A small helical binder faces a mixed chemical problem on the Single Cache domain-containing protein from Rhodospirillaceae. The site is built mostly from loops and strands, where aromatic rings and prolines lie among charged side chains and backbone groups. The binder has to cover the nonpolar surface while leaving the polar groups with partners or access to water.

Target sequence: MMPTLRTIATAAAVILFSSAPLLADDAQPTAHEVETFVTRMTAHVAAVGTDKAFADFSDQKGPWVKGELYGFCHTLEGISVAHGGNPALLGKNVLGFKDPDGVLINVLVVDKAKGDGKGWVEYKWPNPITKKVAPKRVYVEKVAEKFVCGSGYYVQ

Starting binder, 68 residues: QDEDDFLEFMLSDLEEAFKQYKKGKLTKEQFDSYVSFFEQILEILEGTGNPEKVEKIKERFKKLLKQV

Backbone model:
Amino acid sequence: MMPTLRTIATAAAVILFSSAPLLADDAQPTAHEVETFVTRMTAHVAAVGTDKAFADFSDQKGPWVKGELYGFCHTLEGISVAHGGNPALLGKNVLGFKDPDGVLINVLVVDKAKGDGKGWVEYKWPNPITKKVAPKRVYVEKVAEKFVCGSGYYVQ
Amino acid sequence: QDEDDFLEFMLSDLEEAFKQYKKGKLTKEQFDSYVSFFEQILEILEGTGNPEKVEKIKERFKKLLKQV
């Protein structure tokens, strides 16, 4: 008679649950943190107006840039008006940018803003910390009827 | 100045993509997309950076393309 030694199953569940959580200080921003950040960007535009808010978002030494977490905005026609990661883009038409996978980055962003008004998109973009182009999940929101603003986190 | 730093980062990324292409880890089409991405950024920023640094970046880019 084989013993009913199904007690072996008790060991496996406990071990798998002990996986270490990601540390918030050194970890990538979460999707929730990104959504919260974009919500605060929209509220800031409403509070101080577009000129002041876009300057604040673009100030790499200011409170709106926290490592890989930064905001960007452009017009619905694709003119960059705020960029905390790559301020060199300010004033440039970025609508035609196609990432290394062939994604029309800012067409995708503008289409989300014009369609749903807000939501997630994915594309590759330069990471200002690692200095490499990497996959990015980006949350965007239409702002003041004329702009789209967003932020994201880089995927490893 | 910021323009020059961004162009340097993008060119370094393209040079890494070229190494991966030579190792067979990227297809020709994938590598050509990295080239196109760099060209788009160069076209946008070349007139606003330091002309001497931009010319050195362009020369490194041309040298890379001759190896393809």

The structures described here were predicted, and every effect on binding was a computational judgment of a modelled interface, with nothing measured.

The starting binder presented two helices. From the first, Glu3 touched the target's Ala88, Phe6 lay against Asn86, Leu89 and Pro126, and Phe9, Met10 and Asp13 ran along the target segment from Pro126 to Val133. From the second, Ser33 and Tyr34 met the target's Pro100, and Phe37 sat among Asp99, Pro100, Trp125, Pro126 and Val133. Further along, the binder's Gln40, Ile41 and Ile44 gathered around the target's Phe97, and Leu45 reached its Ala88.

## Design 1: Position 33

Mutating Ser33 to Gly improved predicted binding by a large margin. The serine had rested on the target's Pro100 and hydrogen bonded to its backbone, whereas glycine only grazed that residue. Elsewhere, the binder's Asp13 gained contact with the target's Lys132 and Tyr34 with Val133, while Glu3 left Ala88.

Giving up a hydrogen bond and placing glycine in a helix are both usually costly. A reasonable inference is that space beside Pro100 was tight, and that removing the side chain let the helix settle more comfortably. This became the best design so far, and Gly33 was carried forward.

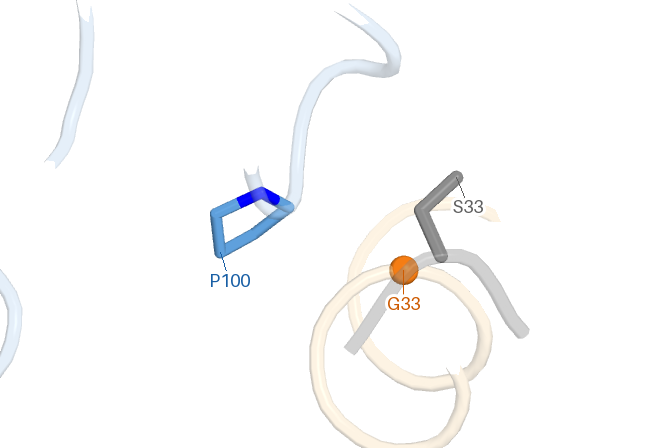
Ser33 to Gly beside the target's Pro100, with the old side chain in gray, the new residue in orange and the target in blue. The close-ups each come from a single predicted structure, whose polar contacts are dashed; some don't hold up in repeat predictions, and the text doesn't count them.

## Design 2: Positions 9 and 13

With Phe9 mutated to Arg and Asp13 to Leu, computed binding went down. Phe9 had covered the target's Pro126, Asn127, Lys131 and Lys132, but arginine merely brushed Asn86. Leu13 touched Pro126 and Lys132, yet could not keep the aspartate's hydrogen bond to the backbone of Val133.

A positive charge near two target lysines and the loss of a hydrogen bond acceptor were both plausible costs, and the pairing did not separate them. Neither mutation was kept.

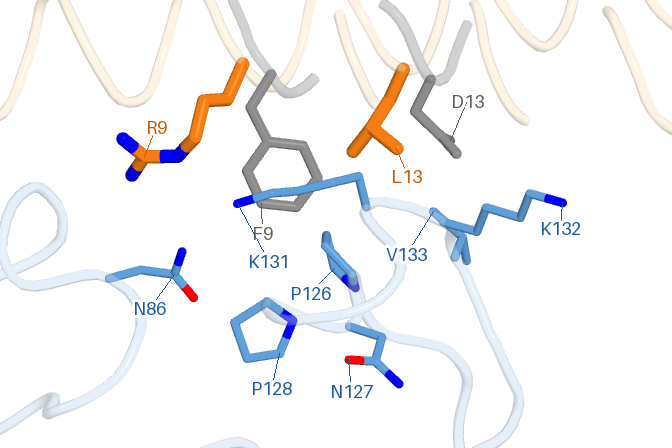
Phe9 to Arg and Asp13 to Leu, with target residues including Asn86, Pro126, Lys131, Lys132 and Val133.

## Design 3: Positions 34 and 45

Tyr34 to Trp, together with Leu45 to Phe, left predicted binding essentially unchanged. Tryptophan lay against the target's Pro100 and Val133, just as tyrosine had. Phe45 retained the target's Ala88 and added Leu89, but the binder's Phe6 lost Leu89, and Phe9 lost Pro126 and Asn127. The larger rings appeared to redistribute the packing without a net gain, and the best design so far stood.

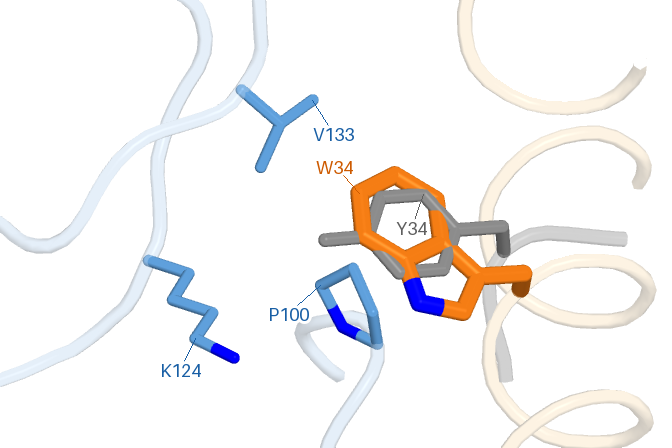
Tyr34 to Trp, with the target's Pro100, Lys124 and Val133.

## Design 4: Positions 9 and 37

A design carrying Phe9 to Tyr and Phe37 to Tyr underperformed badly in silico. Tyr9 kept only the target's Lys131 from its earlier partners. Tyr37 stayed at the center of the site and picked up the target's Phe97, but lost Trp125 and Lys98.

Each mutation added just a hydroxyl group. In a nonpolar hollow, a hydroxyl needs both room and a hydrogen bonding partner, which made position 37 a likely source of the loss, although position 9 could have contributed. Both were discarded.

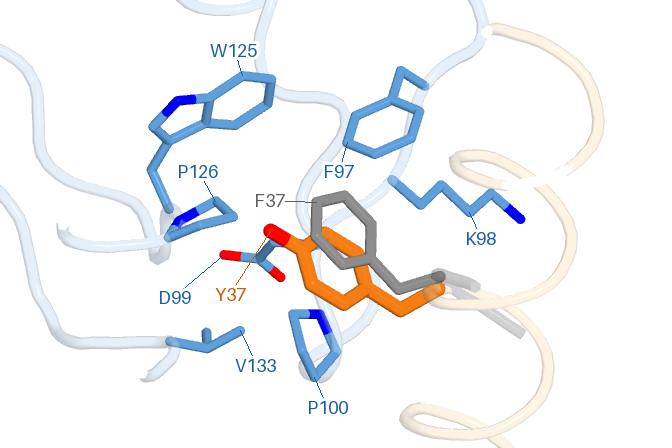
Phe37 to Tyr among the target's Phe97, Asp99, Pro100, Trp125, Pro126 and Val133.

## Design 5: Positions 13 and 40

Predicted binding was reduced when Asp13 was changed to Leu and Gln40 to Ile. The original residues had each hydrogen bonded to the target's backbone, Asp13 at Val133 and Gln40 at Lys98. Leu13 now touched only Pro126, and Ile40 lay against Phe97 and Lys98 without the bond.

Hydrocarbon side chains can cover backbone groups but cannot satisfy them, which probably explained the decline. Leu13 had now appeared in two designs with lower computed binding, though never alone. The pair was dropped.

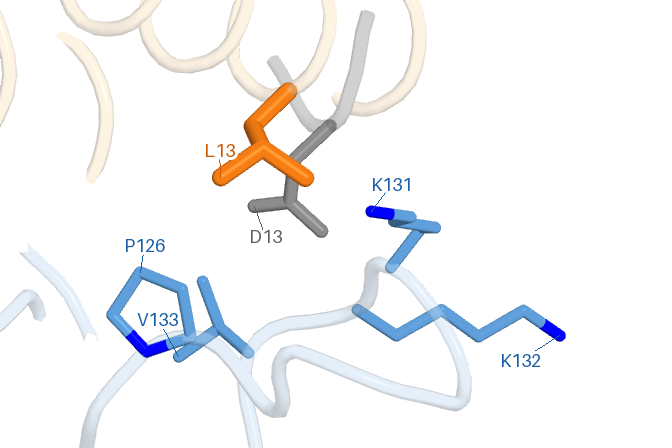
Asp13 to Leu near the target's Pro126, Lys131, Lys132 and Val133.

## Design 6: Positions 1 and 9

Gln1 to Met and Phe9 to Leu together made no appreciable difference to computed binding. Gln1, in the binder's terminal loop, had lacked a stable partner, while Met1 formed a backbone hydrogen bond to the target's Gln60. Leu9 held on to the target's Pro126 and Lys131 but gave up Asn127 and Lys132.

This suggested that an aromatic ring was dispensable at position 9, unless the new terminal contact had masked a loss. Neither mutation was adopted.

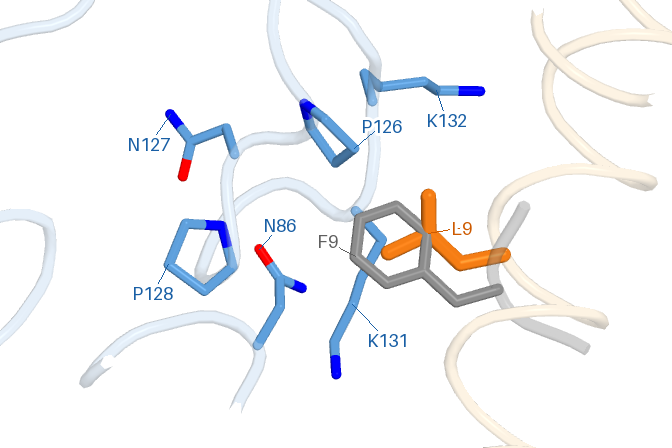
Phe9 to Leu, with target residues including Pro126, Asn127, Lys131 and Lys132.

## Design 7: Position 45

On its own, Leu45 to Phe underperformed the best design so far in silico. As in design 3, the ring extended from the target's Ala88 to Leu89. The binder's Phe37 also gained the target's Phe97, while Phe9 lost Lys132.

The contacts did not clearly explain the decline, though a rigid ring may have fitted this edge less well than leucine. The neutral result of design 3 hinted that Trp34 had offset the cost there. Leu45 stayed.

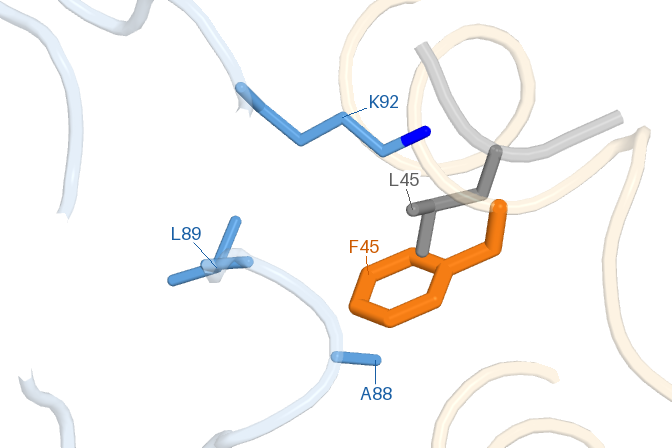
Leu45 to Phe beside the target's Ala88, Leu89 and Lys92.

## Design 8: Position 13

Computed binding went down when Asp13 was mutated to Glu. Glutamate preserved the packing against the target's Lys132 and Val133 and the hydrogen bond to the Val133 backbone, and it added a salt bridge to Lys132. The only loss was between the binder's Phe37 and the target's Lys98.

The contacts alone would have suggested a gain. Exposed salt bridges often contribute little, however, and the shorter, less flexible aspartate may have matched the distance to the backbone better. Asp13 was retained.

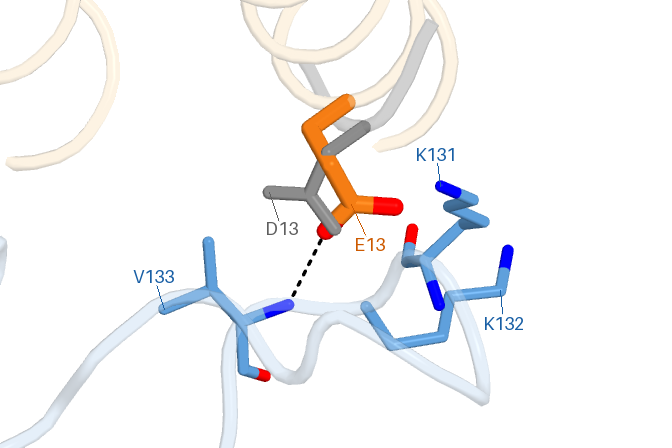
Asp13 to Glu, with the target's Lys131, Lys132 and Val133.

## Design 9: Position 1

After Gln1 was mutated to Asp, predicted binding remained about the same. Neither residue made a lasting contact with the target, although the binder's Glu3 returned to the target's Ala88. A loose terminus facing solvent would be expected to tolerate such a change, and it was not carried forward.

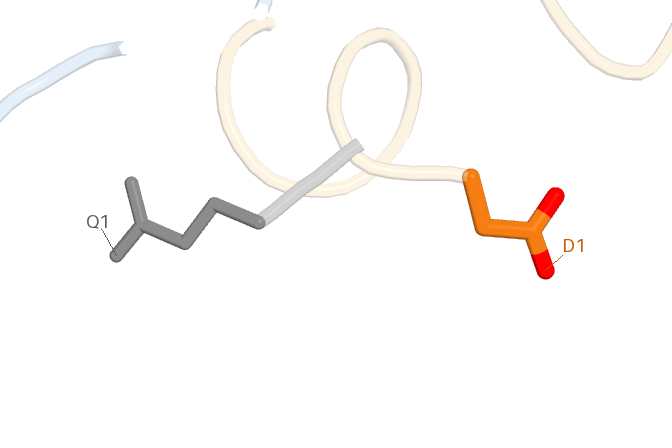
Gln1 to Asp, with the old binder laid onto the new pose and no target residue close enough to be drawn.

## Design 10: Positions 33 and 37

Combining Gly33 to Trp with Phe37 to Glu sharply reduced predicted binding. The binder could no longer be placed reliably, so no new contacts could be assigned.

The earlier structure suggested two problems. Tryptophan put the largest side chain where glycine had sat close to the target's Pro100. Glutamate replaced the central ring with a negative charge, next to the target's Asp99 and the nonpolar Trp125 and Pro126. Either might have been enough, and both were abandoned.

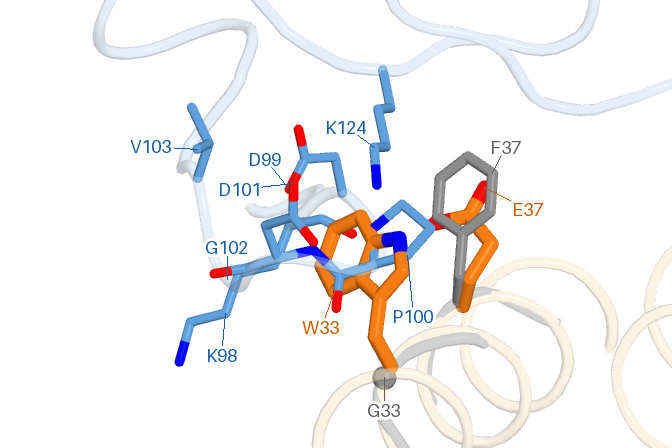
Gly33 to Trp and Phe37 to Glu, laid onto the earlier design's pose, with target residues including Lys98, Asp99, Pro100 and Asp101.

## Design 11: Positions 33 and 40

Gly33 to Ile with Gln40 to Leu also sent computed binding far down. Again the position of the binder was too uncertain to interpret. Branched isoleucine may have crowded the target's Pro100, and leucine could not reproduce the glutamine's hydrogen bond to the backbone of the target's Lys98.

Design 5 had lost that bond with a milder penalty, which pointed toward bulk at position 33 without isolating it. The best design so far was unchanged.

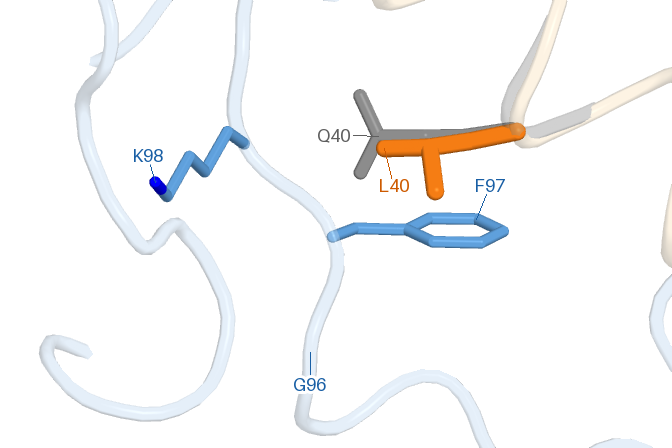
Gln40 to Leu, laid onto the earlier design's pose, with the target's Gly96, Phe97 and Lys98.

## Design 12: Positions 40 and 44

The mutations Gln40 to Phe and Ile44 to Tyr gave a design that underperformed by a wide margin in silico. Both original residues had lain against the target's Phe97, but the binder now adopted a different pose. Phe40 met the target's Asn86, Trp125 and Pro126, while Tyr44 met Pro126, Asn127 and Pro128 and hydrogen bonded to the backbone of Gly85.

These contacts belonged to a different arrangement and were not additions to the old interface. Possibly the two rings could not be accommodated around Phe97 once the bond to Lys98 was gone. Neither was kept.

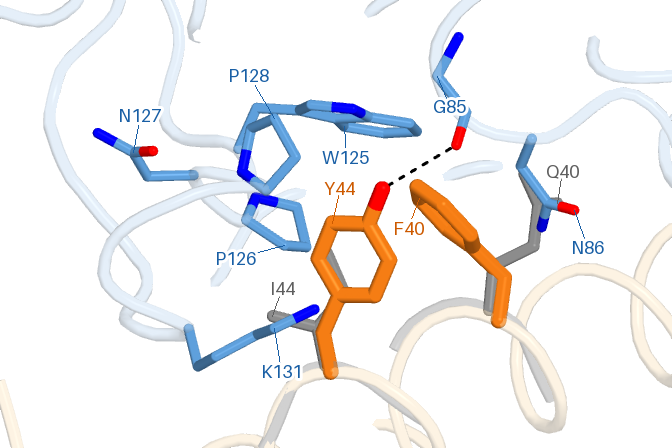
Gln40 to Phe and Ile44 to Tyr, with the old binder laid onto the new pose and target residues including Gly85, Asn86, Trp125 and Pro126.

## Design 13: Positions 6 and 40

Predicted binding fell steeply with Phe6 to Asn and Gln40 to Glu. No trustworthy model of the complex emerged. Phe6 had covered the target's Asn86, Leu89 and Pro126, a surface that a small polar side chain would be unlikely to fill.

Glutamate resembles glutamine in shape but cannot donate a hydrogen bond, so it would have been a poor partner if the target's Lys98 backbone was offering its carbonyl. The two effects could not be separated, and both mutations were set aside.

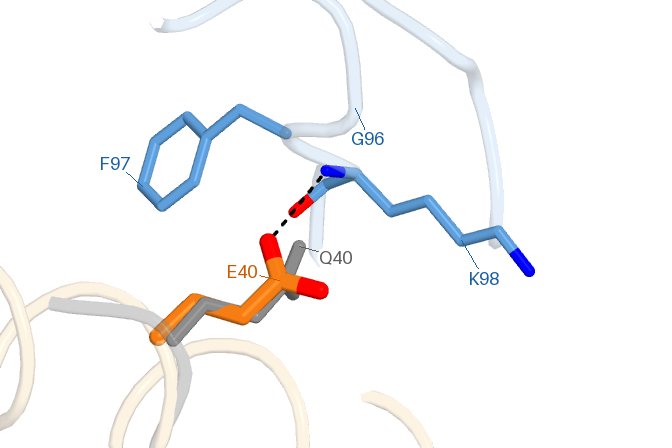
Gln40 to Glu, with the target's Gly96, Phe97 and Lys98.

## Design 14: Position 37

The single mutation Phe37 to Trp greatly reduced predicted binding. Tryptophan reached the target's Phe97 and Ile105 but lost Pro126 and Val133. The binder's Asp13 also lost its contact with the target's Lys132 and its hydrogen bond to Val133, and Tyr34 came away from Val133.

The larger ring apparently pushed its neighbors off the target strand. Together with the tyrosine and glutamate designs, this suggested a hollow suited to the size and nonpolar character of phenylalanine, which remained in place.

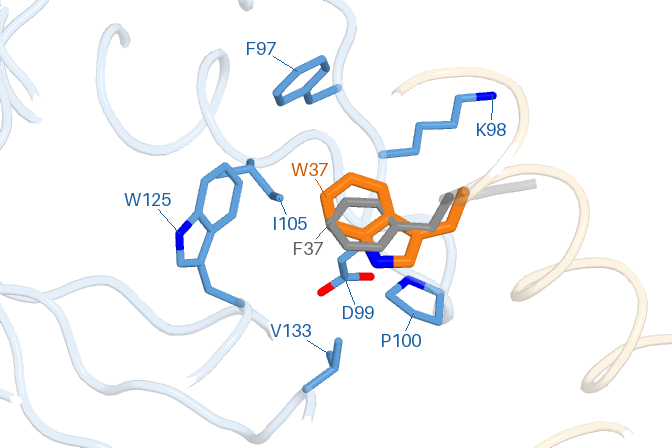
Phe37 to Trp among target residues including Phe97, Pro100, Ile105, Trp125 and Val133.

## Design 15: Positions 9 and 44

With Phe9 mutated to Asp and Ile44 to Leu, the binder outperformed the best design so far in silico. Asp9 touched only the target's Lys131, and Leu44 kept the target's Phe97 while leaving Lys92. The binder's Phe37 exchanged Lys98 for Phe97, Glu3 regained Ala88, and Asp13 and Tyr34 stopped packing against Val133, although the Asp13 hydrogen bond survived.

Aspartate may have complemented the nearby lysines, though no salt bridge was seen, and leucine generally suits a helix better than isoleucine. The gain could not be assigned to either alone. Both were carried forward in the new best design so far.

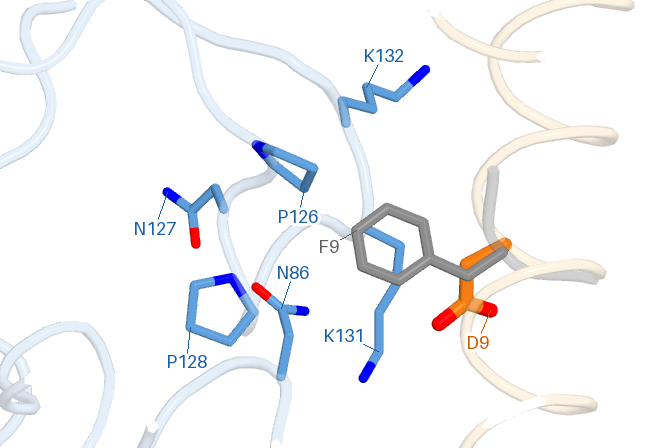
Phe9 to Asp, with target residues including Pro126, Asn127, Lys131 and Lys132.

## Design 16: Position 41

Mutating Ile41 to Phe left computed binding roughly level. Isoleucine had touched only the target's Phe97, whereas the ring also reached Trp125 and Pro126. The binder's Tyr34 recovered the target's Val133, and Phe37 recovered Lys98. There seemed to be room for a larger hydrophobic residue here, but no evident reward for it, so Ile41 stayed.

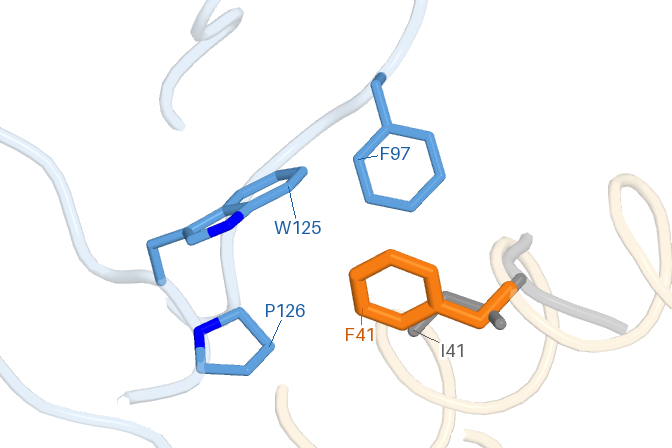
Ile41 to Phe, with the target's Phe97, Trp125 and Pro126.

## Design 17: Positions 9 and 10

Asp9 to Glu, paired with Met10 to Ala, reduced predicted binding. Glu9 formed a salt bridge with the target's Lys131, but Ala10 no longer reached the target's Pro126 as methionine had, and the binder's Phe6 lost that proline too. Uncovering Pro126 plausibly cost more than the salt bridge returned, although the glutamate itself could have been unfavorable. Neither mutation was retained.

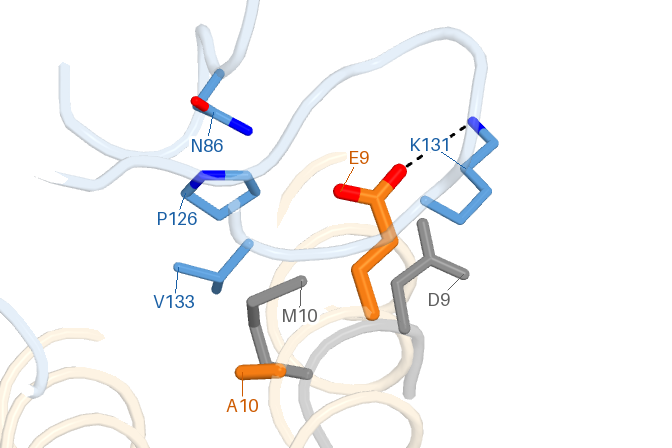
Asp9 to Glu and Met10 to Ala, with the target's Asn86, Pro126, Lys131 and Val133.

## The resulting binder

The best design overall was design 15, which carried Phe9 to Asp, Ser33 to Gly and Ile44 to Leu. Its interface was modelled with confidence, and its predicted binding was far better than that of the starting binder.

Final sequence: QDEDDFLEDMLSDLEEAFKQYKKGKLTKEQFDGYVSFFEQILELLEGTGNPEKVEKIKERFKKLLKQV

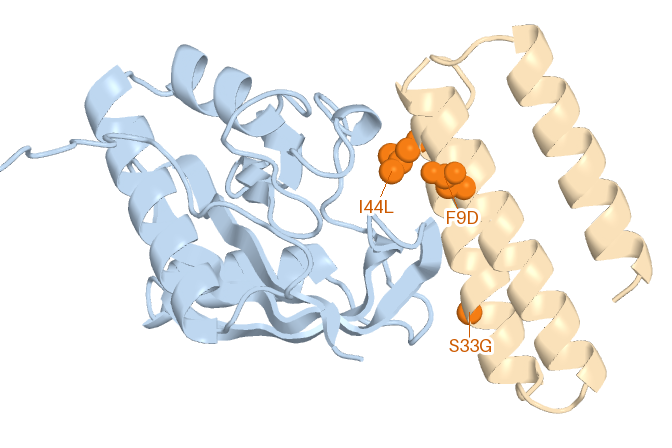
The whole final complex, with the target in pale blue, the binder in pale orange and the side chains that differ from the start as orange spheres.

The predictions favored a nonpolar center built on the binder's Phe37, seated among the target's Phe97, Pro100, Trp125, Pro126 and Val133. Around it, the binder's Phe6 and Met10 covered the target's Pro126, Ile41 and Leu44 covered Phe97, Tyr34 met Pro100, and Leu45 met Ala88. The clearest single gain came from glycine at position 33, beside the target's Pro100.

At the edges, the predictions favored polar side chains that could reach the target's backbone: Asp13 for Val133 and Gln40 for Lys98, although the glutamine was only ever replaced alongside another mutation. Position 9 did not need a ring, and aspartate near the target's Lys131 did well in combination with Leu44.

They argued against bulk at position 33, anything larger or more polar than phenylalanine at 37, paired aromatic rings at 40 and 44, small replacements at 6 and 10, and hydrophobic substitutes for the backbone hydrogen bonders, with much of that evidence coming from double mutants. On this target, added contacts and new salt bridges were poor guides to computed binding, and side chains of the appropriate size appeared to matter more.